Target, a DUF4188 domain-containing protein from Cytophagales: MNTAKRVSAIKDKEFVVFLIGMRVNKWWKFGSIMQVGSAMGRMIKELYSKPESGFLGAESWFGRTTIMVQYWESFEKLDAYAKDRNQEHYPAWIDYYKKIKNSGEAIGIWHETYIQKPGTYESVYGNMPSFGLGKFIGTQDSTADYQTAKQRIAK

Starting nanobody: EVQLVESGGGLVQPGGSLRLSCAASGRTFTTINAGWYRQAPGKGRELVAGIFTGIDKTGYADSVKGRFTISRDNAKNTLYLQMNSLRPEDTAVYYCAFNIKLIDPGVSLFDVYWGQGTLVTVSS

Structure prediction before any mutation:
């Protein structure tokens, strides 16, 4: 890591940010919790093994409410993955949704999707390892960077 | 990769005790959750006990509550199952499973790893 410089994600890209996760509402349903963990792991391993999928990578944090931040090349590729009805595999959240139906409110699920174009985003990484958006789409030197988020997003 | 090694199985009389251990080694990781499963002859694999680190809770199947205790040594990356008041119906191959996040310089992966199993036989 270069502590004398700041970097930003490159500014000329289109991409999708997909936030997905779950909340443990009833912790005593631990079988379901273990199954969700397995399903999410299987999904991410599969996506990294298929460069044509459009999946760029993910960062994740685990707690009572879990969040995974996924970066995708396009909404079309994300949507195609989510709708894949091939009998040989399911997206992990669809399979798990069916399994938790009998558990009622034990596991909450959530997701949010944001489509980004050049001019709609900004980022700064100071004293960071390779991380987040910049890790997956690339970075550029921002040593002469603008002071405010408004200035950075306009560039 | 990550490797899981179970130990502590064996033959024990009804009412006896055994302590199973599961040591995780290999790549650097953080544990999301971990548990013990068992599979009796002719039956499916069932979850016996689990530790959920994100919510700091443990859970047990009804058939083992009060008799089995799951615990973990974070410094040794080792999961334990203390089995007391054993019954013939506890006879099974016991497997540990870890749901982990691998700590890599490139990408973060998470997956479930299984041990090879250790046989517990409860018989006179």
């Amino acid at each position: 890591m270069n502590t004398a410089k700041r970097v930003s994600a490159i500014k000329d890209k289109e991409f999708v940010v997909f936030l997905i996760g779950m909340r443990v509402n009833k912790w005593w349903k631990f079988g379901s919790i273990m199954q969700v963990g397995s399903a999410m792991g299987r999904m991410i391993k599969e996506l990294y093994s298929k460069p044509e999928s459009g999946f760029l990578g993910a960062e994740s944090w685990f707690g009572r409410t879990t969040i995974m931040v996924q970066y995708w090349e396009s909404f079309e590729k994300l949507d195609a993955y989510a709708k894949d009805r091939n009998q040989e595999h399911y997206p992990a959240w669809i399979d798990y949704y069916k399994k938790i139906k009998n558990s009622g409110e034990a596991i909450g699920i959530w997701h949010e999707t944001y489509i980004q174009k050049p001019g709609t985003y900004e980022s700064v990484y100071g004293n960071m390892p390779s991380f987040g958006l910049g890790k997956f789409i690339g970075t550029q030197d921002s040593t002469a960077d603008y002071q405010t988020a408004k200035q950075r997003i306009a560039k | 990769e990550v490797q899981l090694v179970e130990s502590g199985g064996g033959l024990v009389q009804p009412g006896g005790s055994l302590r199973l251990s599961c040591a995780a080694s290999g790549r650097t990781f953080t544990t999301i959750n971990a548990g013990w499963y068992r599979q009796a002859p002719g039956k499916g694999r069932e979850l016996v006990a689990g530790i959920f680190t994100g919510i700091d809770k443990t859970g047990y199947a009804d058939s083992v509550k009060g008799r089995f205790t799951i615990s973990r040594d974070n410094a040794k990356n080792t999961l334990y199952l203390q089995m007391n008041s054993l019954r013939p119906e506890d006879t099974a191959v016991y497997y540990c499973a870890f749901n982990i996040k691998l700590i890599d310089p490139g990408v973060s992966l998470f997956d479930v790893y299984w041990g090879q199993g250790t046989l517990v036989t409860v018989s006179s």

The site combined a helical stretch of the target (F30 to Y48) with strand residues V24, S60, F62 and M68, loop residues W27, G63 and R64, and the more distant K135. The nanobody's CDR2 lay by target W27 and R64, while CDR3 covered the helical surface. Numbering runs sequentially along each chain rather than by an antibody scheme, and all mutations are in the binder. Every structure and binding effect here was computed, and none was measured.

F52V+F110N yielded a binder predicted to grip the target less firmly than the starting design. Binder F52 had rested against target F30 and I33, and F110 against target M40, G41, I44, F62 and M68. The mutant could not be placed reliably, perhaps because shrinking one ring and making the other position polar removed too much hydrophobic contact.

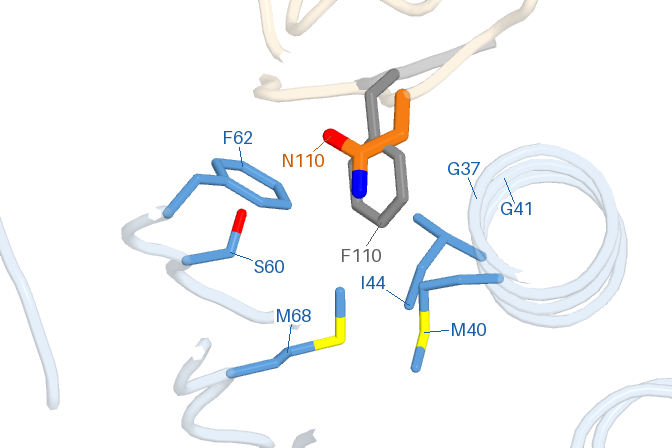
F110N is shown by target M40, I44, F62 and M68, with the old side chain gray, the new one orange and target residues blue. Dashes in these pictures mark polar contacts in a single prediction; only those that persist from model to model count as bonds in the text.

With G50E+I55M+G59A, predicted binding weakened. Both glycines had grazed target F30, and binder I55 had met target V24, W27 and R64. This mutant also lacked a trustworthy pose, so crowding or unwelcome charge near that target ring was only a possible cause.

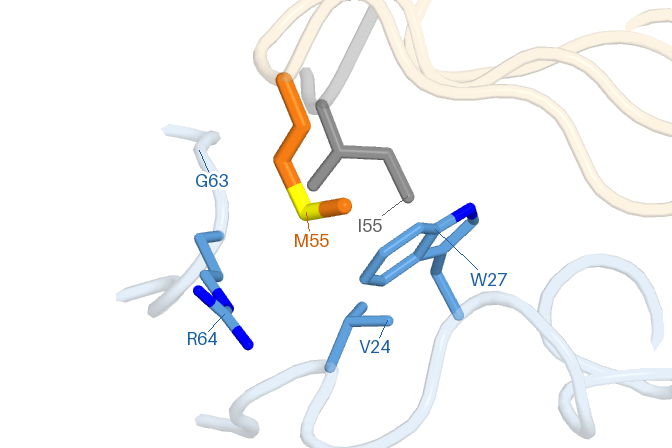
I55M is shown with target V24, W27, G63 and R64.

The prediction for G54P+N99L+F110I was that binding was up sharply. Binder P54 settled against target F62 and G63, where glycine had only brushed the loop. L99 replaced a polar, marginal contact with packing against target M34 and G37. I110 kept target M40, G41 and F62 but reached less widely than phenylalanine, and binder N33 gained a hydrogen bond to the backbone of target F30. A better-filled nonpolar surface and a stiffer CDR2 may both have helped. This became the working design.

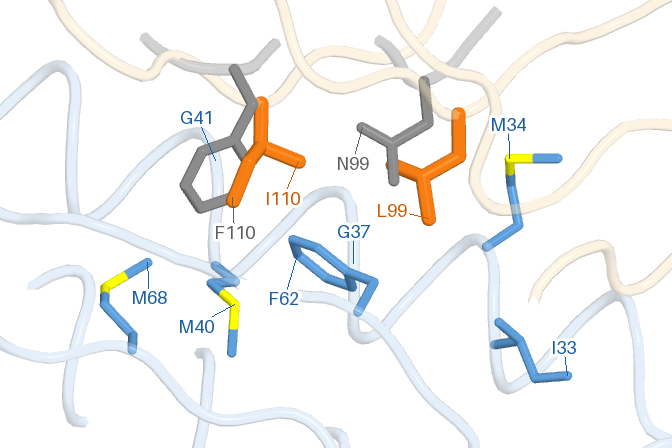
F110I and N99L are shown with target I33, M34, G37, M40, G41 and F62.

Mutant K101Y+V107K, modelled against the target, gave a gain in affinity. Binder Y101 kept the lysine's hydrogen bond to the backbone of target S60 and added packing against target S60 and F62, as suits a ring with a polar tip. K107 lay against target Y48 as valine had, and binder P105 gained a backbone hydrogen bond to target K135. Both mutations were carried forward.

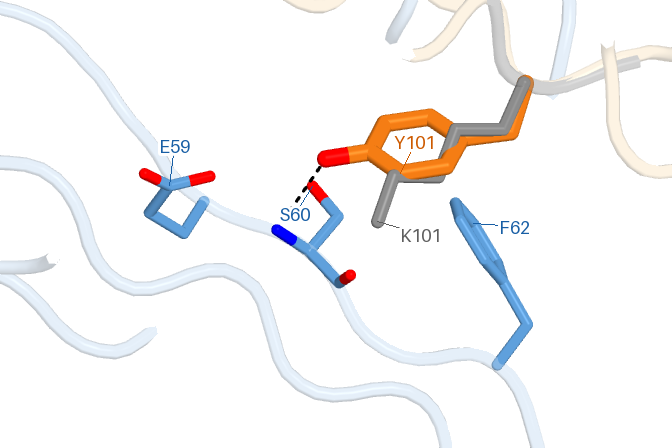
K101Y is shown with target E59, S60 and F62.

The I55T+G59Y mutant showed much poorer predicted binding. The smaller, polar T55 lost target W27 and only skimmed target R64. Y59 reached target W28, but binder N33 lost its hydrogen bond and P54 left target F62, suggesting that the new contact did not repay the disturbance.

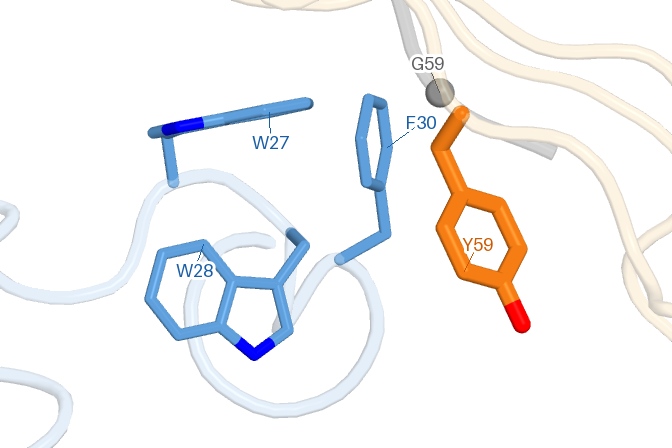
G59Y is shown with target W27, W28 and F30.

Relative to the working design, I55E+S108I made the modelled interaction weaker. E55 formed a salt bridge with target R64 but gave up target W27. Where serine had made little contact, I108 met target A58 and E59 and hydrogen-bonded through its backbone to target Y48. However, binder L109 lost target Y48, P54 lost target F62, and P105 lost its bond to target K135. The added bonds apparently did not offset these losses.

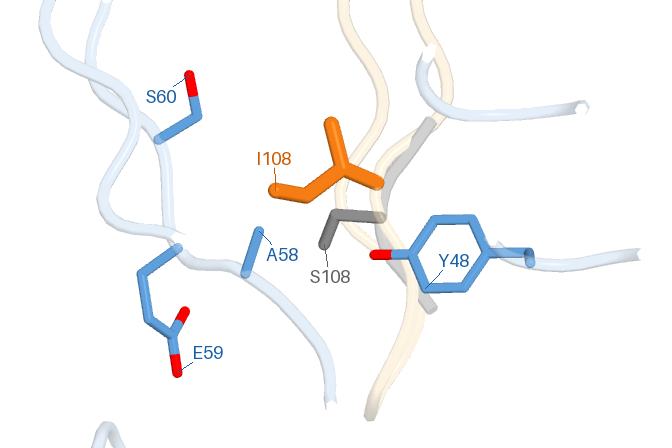
S108I is shown with target Y48, A58, E59 and S60.

K107R+I110L yielded a binder expected to hold the target less firmly than the working design. R107 stayed against target Y48, while L110 kept target F62 and traded target G41 for G37 and M40. Binder P54, P105 and L109 lost the same contacts as in the previous mutant. Even these conservative swaps seemed to alter how the loops sat.

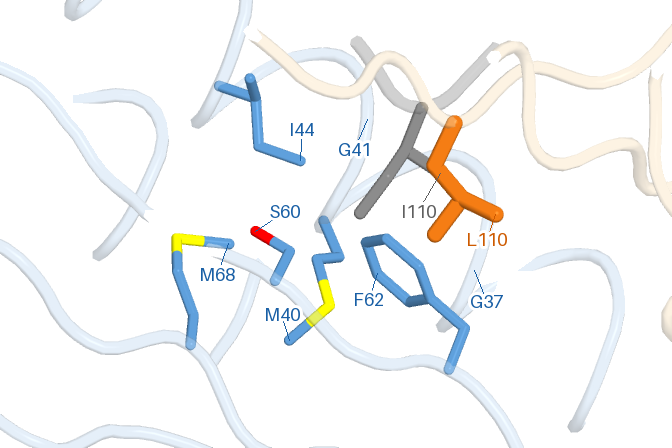
I110L is shown with target G37, M40, G41 and F62.

With I32V+D104E+S108M, computed binding weakened greatly. V32 still met target F62, E104 lost the aspartate's faint contact with target K135, and M108 extended to target E59 and S60. Binder P54, P105 and L109 again lost those contacts, possibly because bulk at position 108 shifted CDR3.

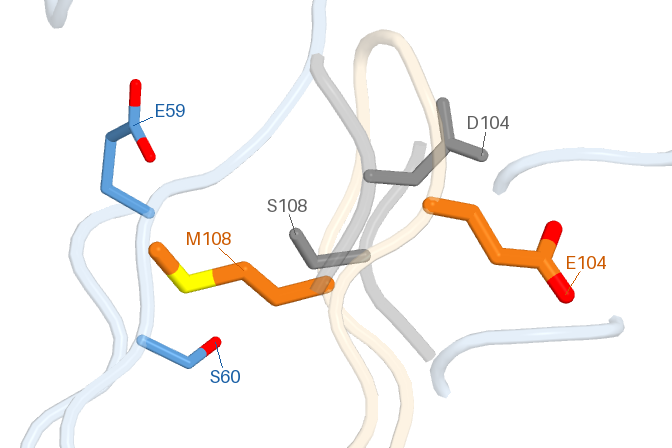
S108M and D104E are shown with target E59 and S60.

For L102Y+S108G, the call was that predicted binding was about flat. Binder L102 had made no lasting contact, and tyrosine only grazed target K45. G108, like serine, stayed at the fringe of target I44. Binder Y101 and P105 lost their hydrogen bonds while I110 regained target M40, with little net effect. Neither mutation was adopted here.

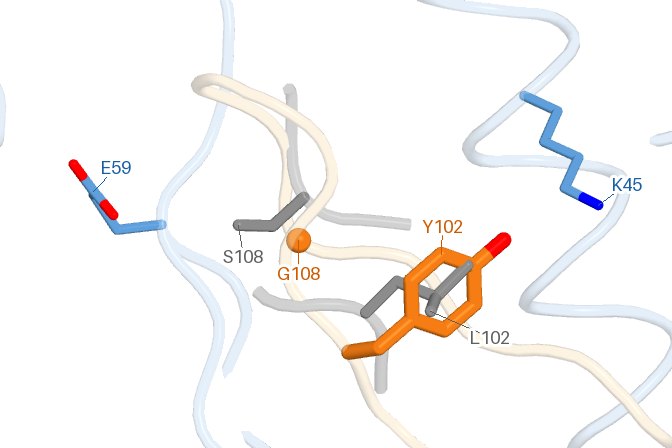
S108G and L102Y are shown with target K45 and E59.

Mutant L99G+Y101F+L109M came out with a large loss in predicted affinity. G99 gave up the leucine's packing against target M34 and G37. F101 kept target F62 but, lacking a hydroxyl, lost the bond to target S60. M109 kept target K45 but not Y48. With several patches thinned at once, no single mutation could be blamed.

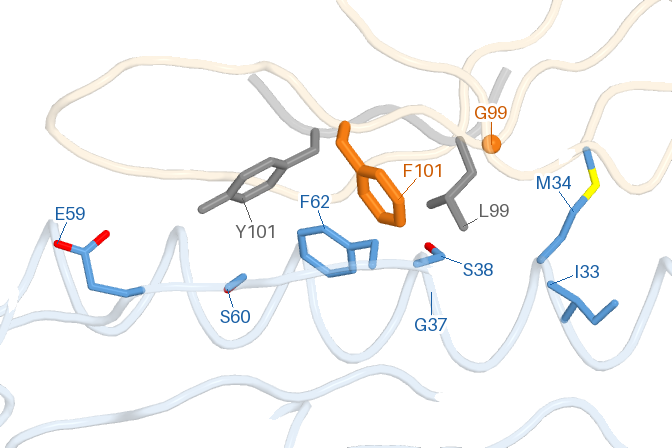
Y101F and L99G are shown with target M34, G37, S60 and F62.

The N33Q+L99A mutant showed far poorer modelled binding. Q33 preserved the hydrogen bond to the backbone of target F30, though its packing moved from target I33 to F30 and M34. A99 hardly reached target M34. Together with the previous mutant, this suggested that position 99 needed a sizeable nonpolar side chain to reach the helix at target G37.

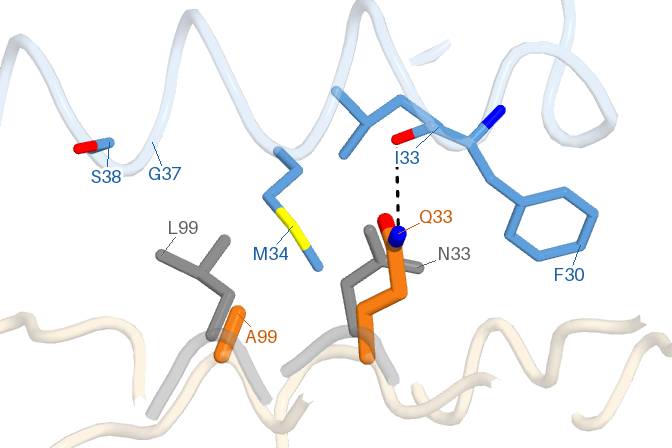
N33Q and L99A are shown with target F30, I33, M34 and G37.

Compared with the working design, I32V+S108A made the predicted interaction much weaker. V32 nearly lost target F62, and A108 moved against target S60. Binder P54 left target F62, Y101 stopped packing against target S60, and L109 left target Y48. Both mutants carrying I32V fared far worse, hinting that isoleucine's extra carbon mattered, though both also changed position 108.

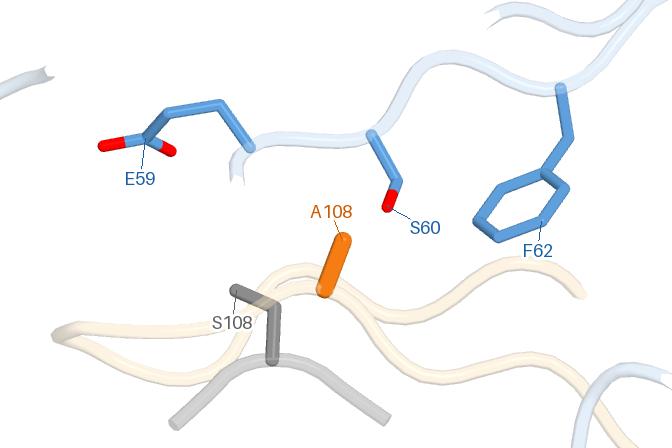
S108A is shown with target E59, S60 and F62.

I55W+S108K yielded a binder predicted to grip far less firmly than the working design. W55 met target W27 and R64 just as isoleucine had, and K108 only brushed target E59, forming no salt bridge. Binder P54 lost target F62 and P105 lost target K135, but the contacts did not fully explain so large a drop.

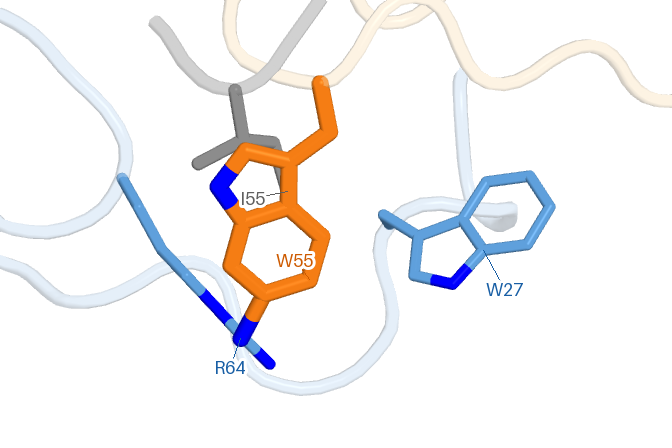
I55W is shown with target W27 and R64.

With I32L+S108D, expected binding weakened severely, and no reliable pose emerged. Leucine changed the shape of a side chain that had leaned on target F62, and aspartate would have put negative charge near target E59. Either could have contributed.

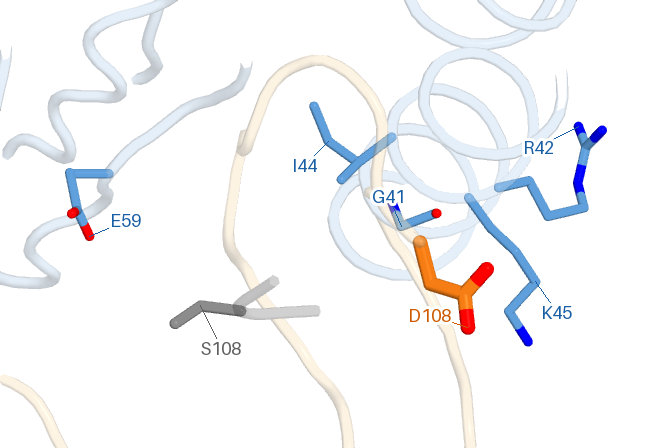
S108D is shown near target I44, K45 and E59, with the mutant laid onto the earlier design's pose.

The prediction for N33K+P54S was that binding was down. K33 met target I33 and M34 but lost the hydrogen bond to target F30, while S54 kept target G63 and lost F62. Binder F52 also withdrew from target V24 and R64, consistent with a looser CDR2 once the proline was gone.

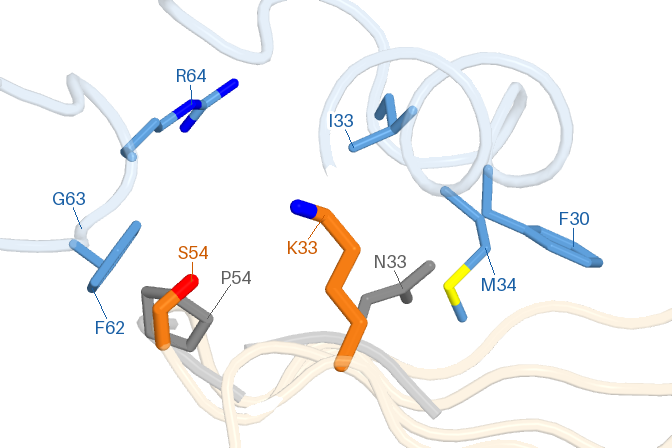
N33K and P54S are shown with target F30, I33, F62 and G63.

Mutant P105G+S108G, modelled against the target, gave a gain in affinity. G105 lost the backbone hydrogen bond to target K135, G108 only skimmed target I44 and Y48, and binder Y101 lost its bond to target S60. The contacts did not explain the gain, although glycines might have relieved strain in CDR3. Both mutations were kept.

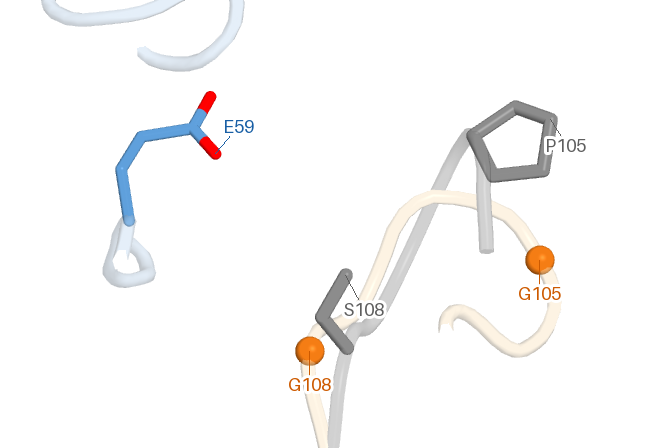
S108G and P105G are shown with target E59.

This mutant was the best design overall, carrying G54P+N99L+K101Y+P105G+V107K+S108G+F110I. It had a confidently modelled interface and far better predicted binding than the start.

Final nanobody: EVQLVESGGGLVQPGGSLRLSCAASGRTFTTINAGWYRQAPGKGRELVAGIFTPIDKTGYADSVKGRFTISRDNAKNTLYLQMNSLRPEDTAVYYCAFLIYLIDGGKGLIDVYWGQGTLVTVSS

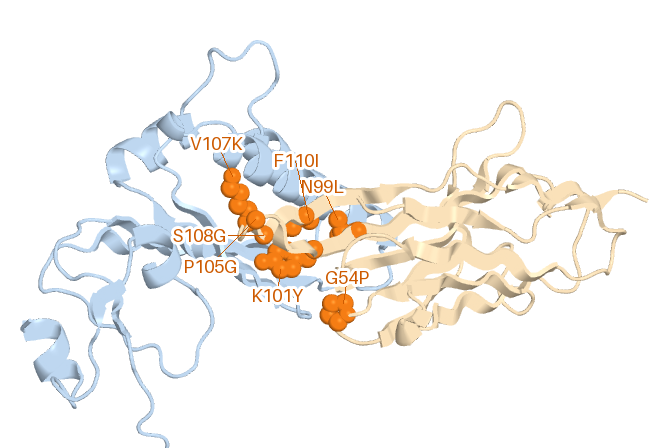
The whole final complex is shown with the target pale blue, the binder pale orange and side chains that differ from the start as orange spheres.

The predictions favored close nonpolar packing, though no mutation was tested alone. Target F62 was the hub, surrounded by binder I32, P54, the aromatic Y101 and the branched I110. Binder L99 filled the space over target M34 and G37, while F52 and the medium-sized hydrophobic I55 covered target W27 and R64, and K107 and L109 lay against target Y48. The polar anchors were binder N33 to the backbone of target F30, the G106 backbone to target K135, and D111 paired with target K45. Small, flexible glycines suited positions 105 and 108. The predictions argued against shrinking L99, replacing I32 or I55, or putting anything but glycine or serine at 108, and a new salt bridge or hydrogen bond did not make up for lost packing.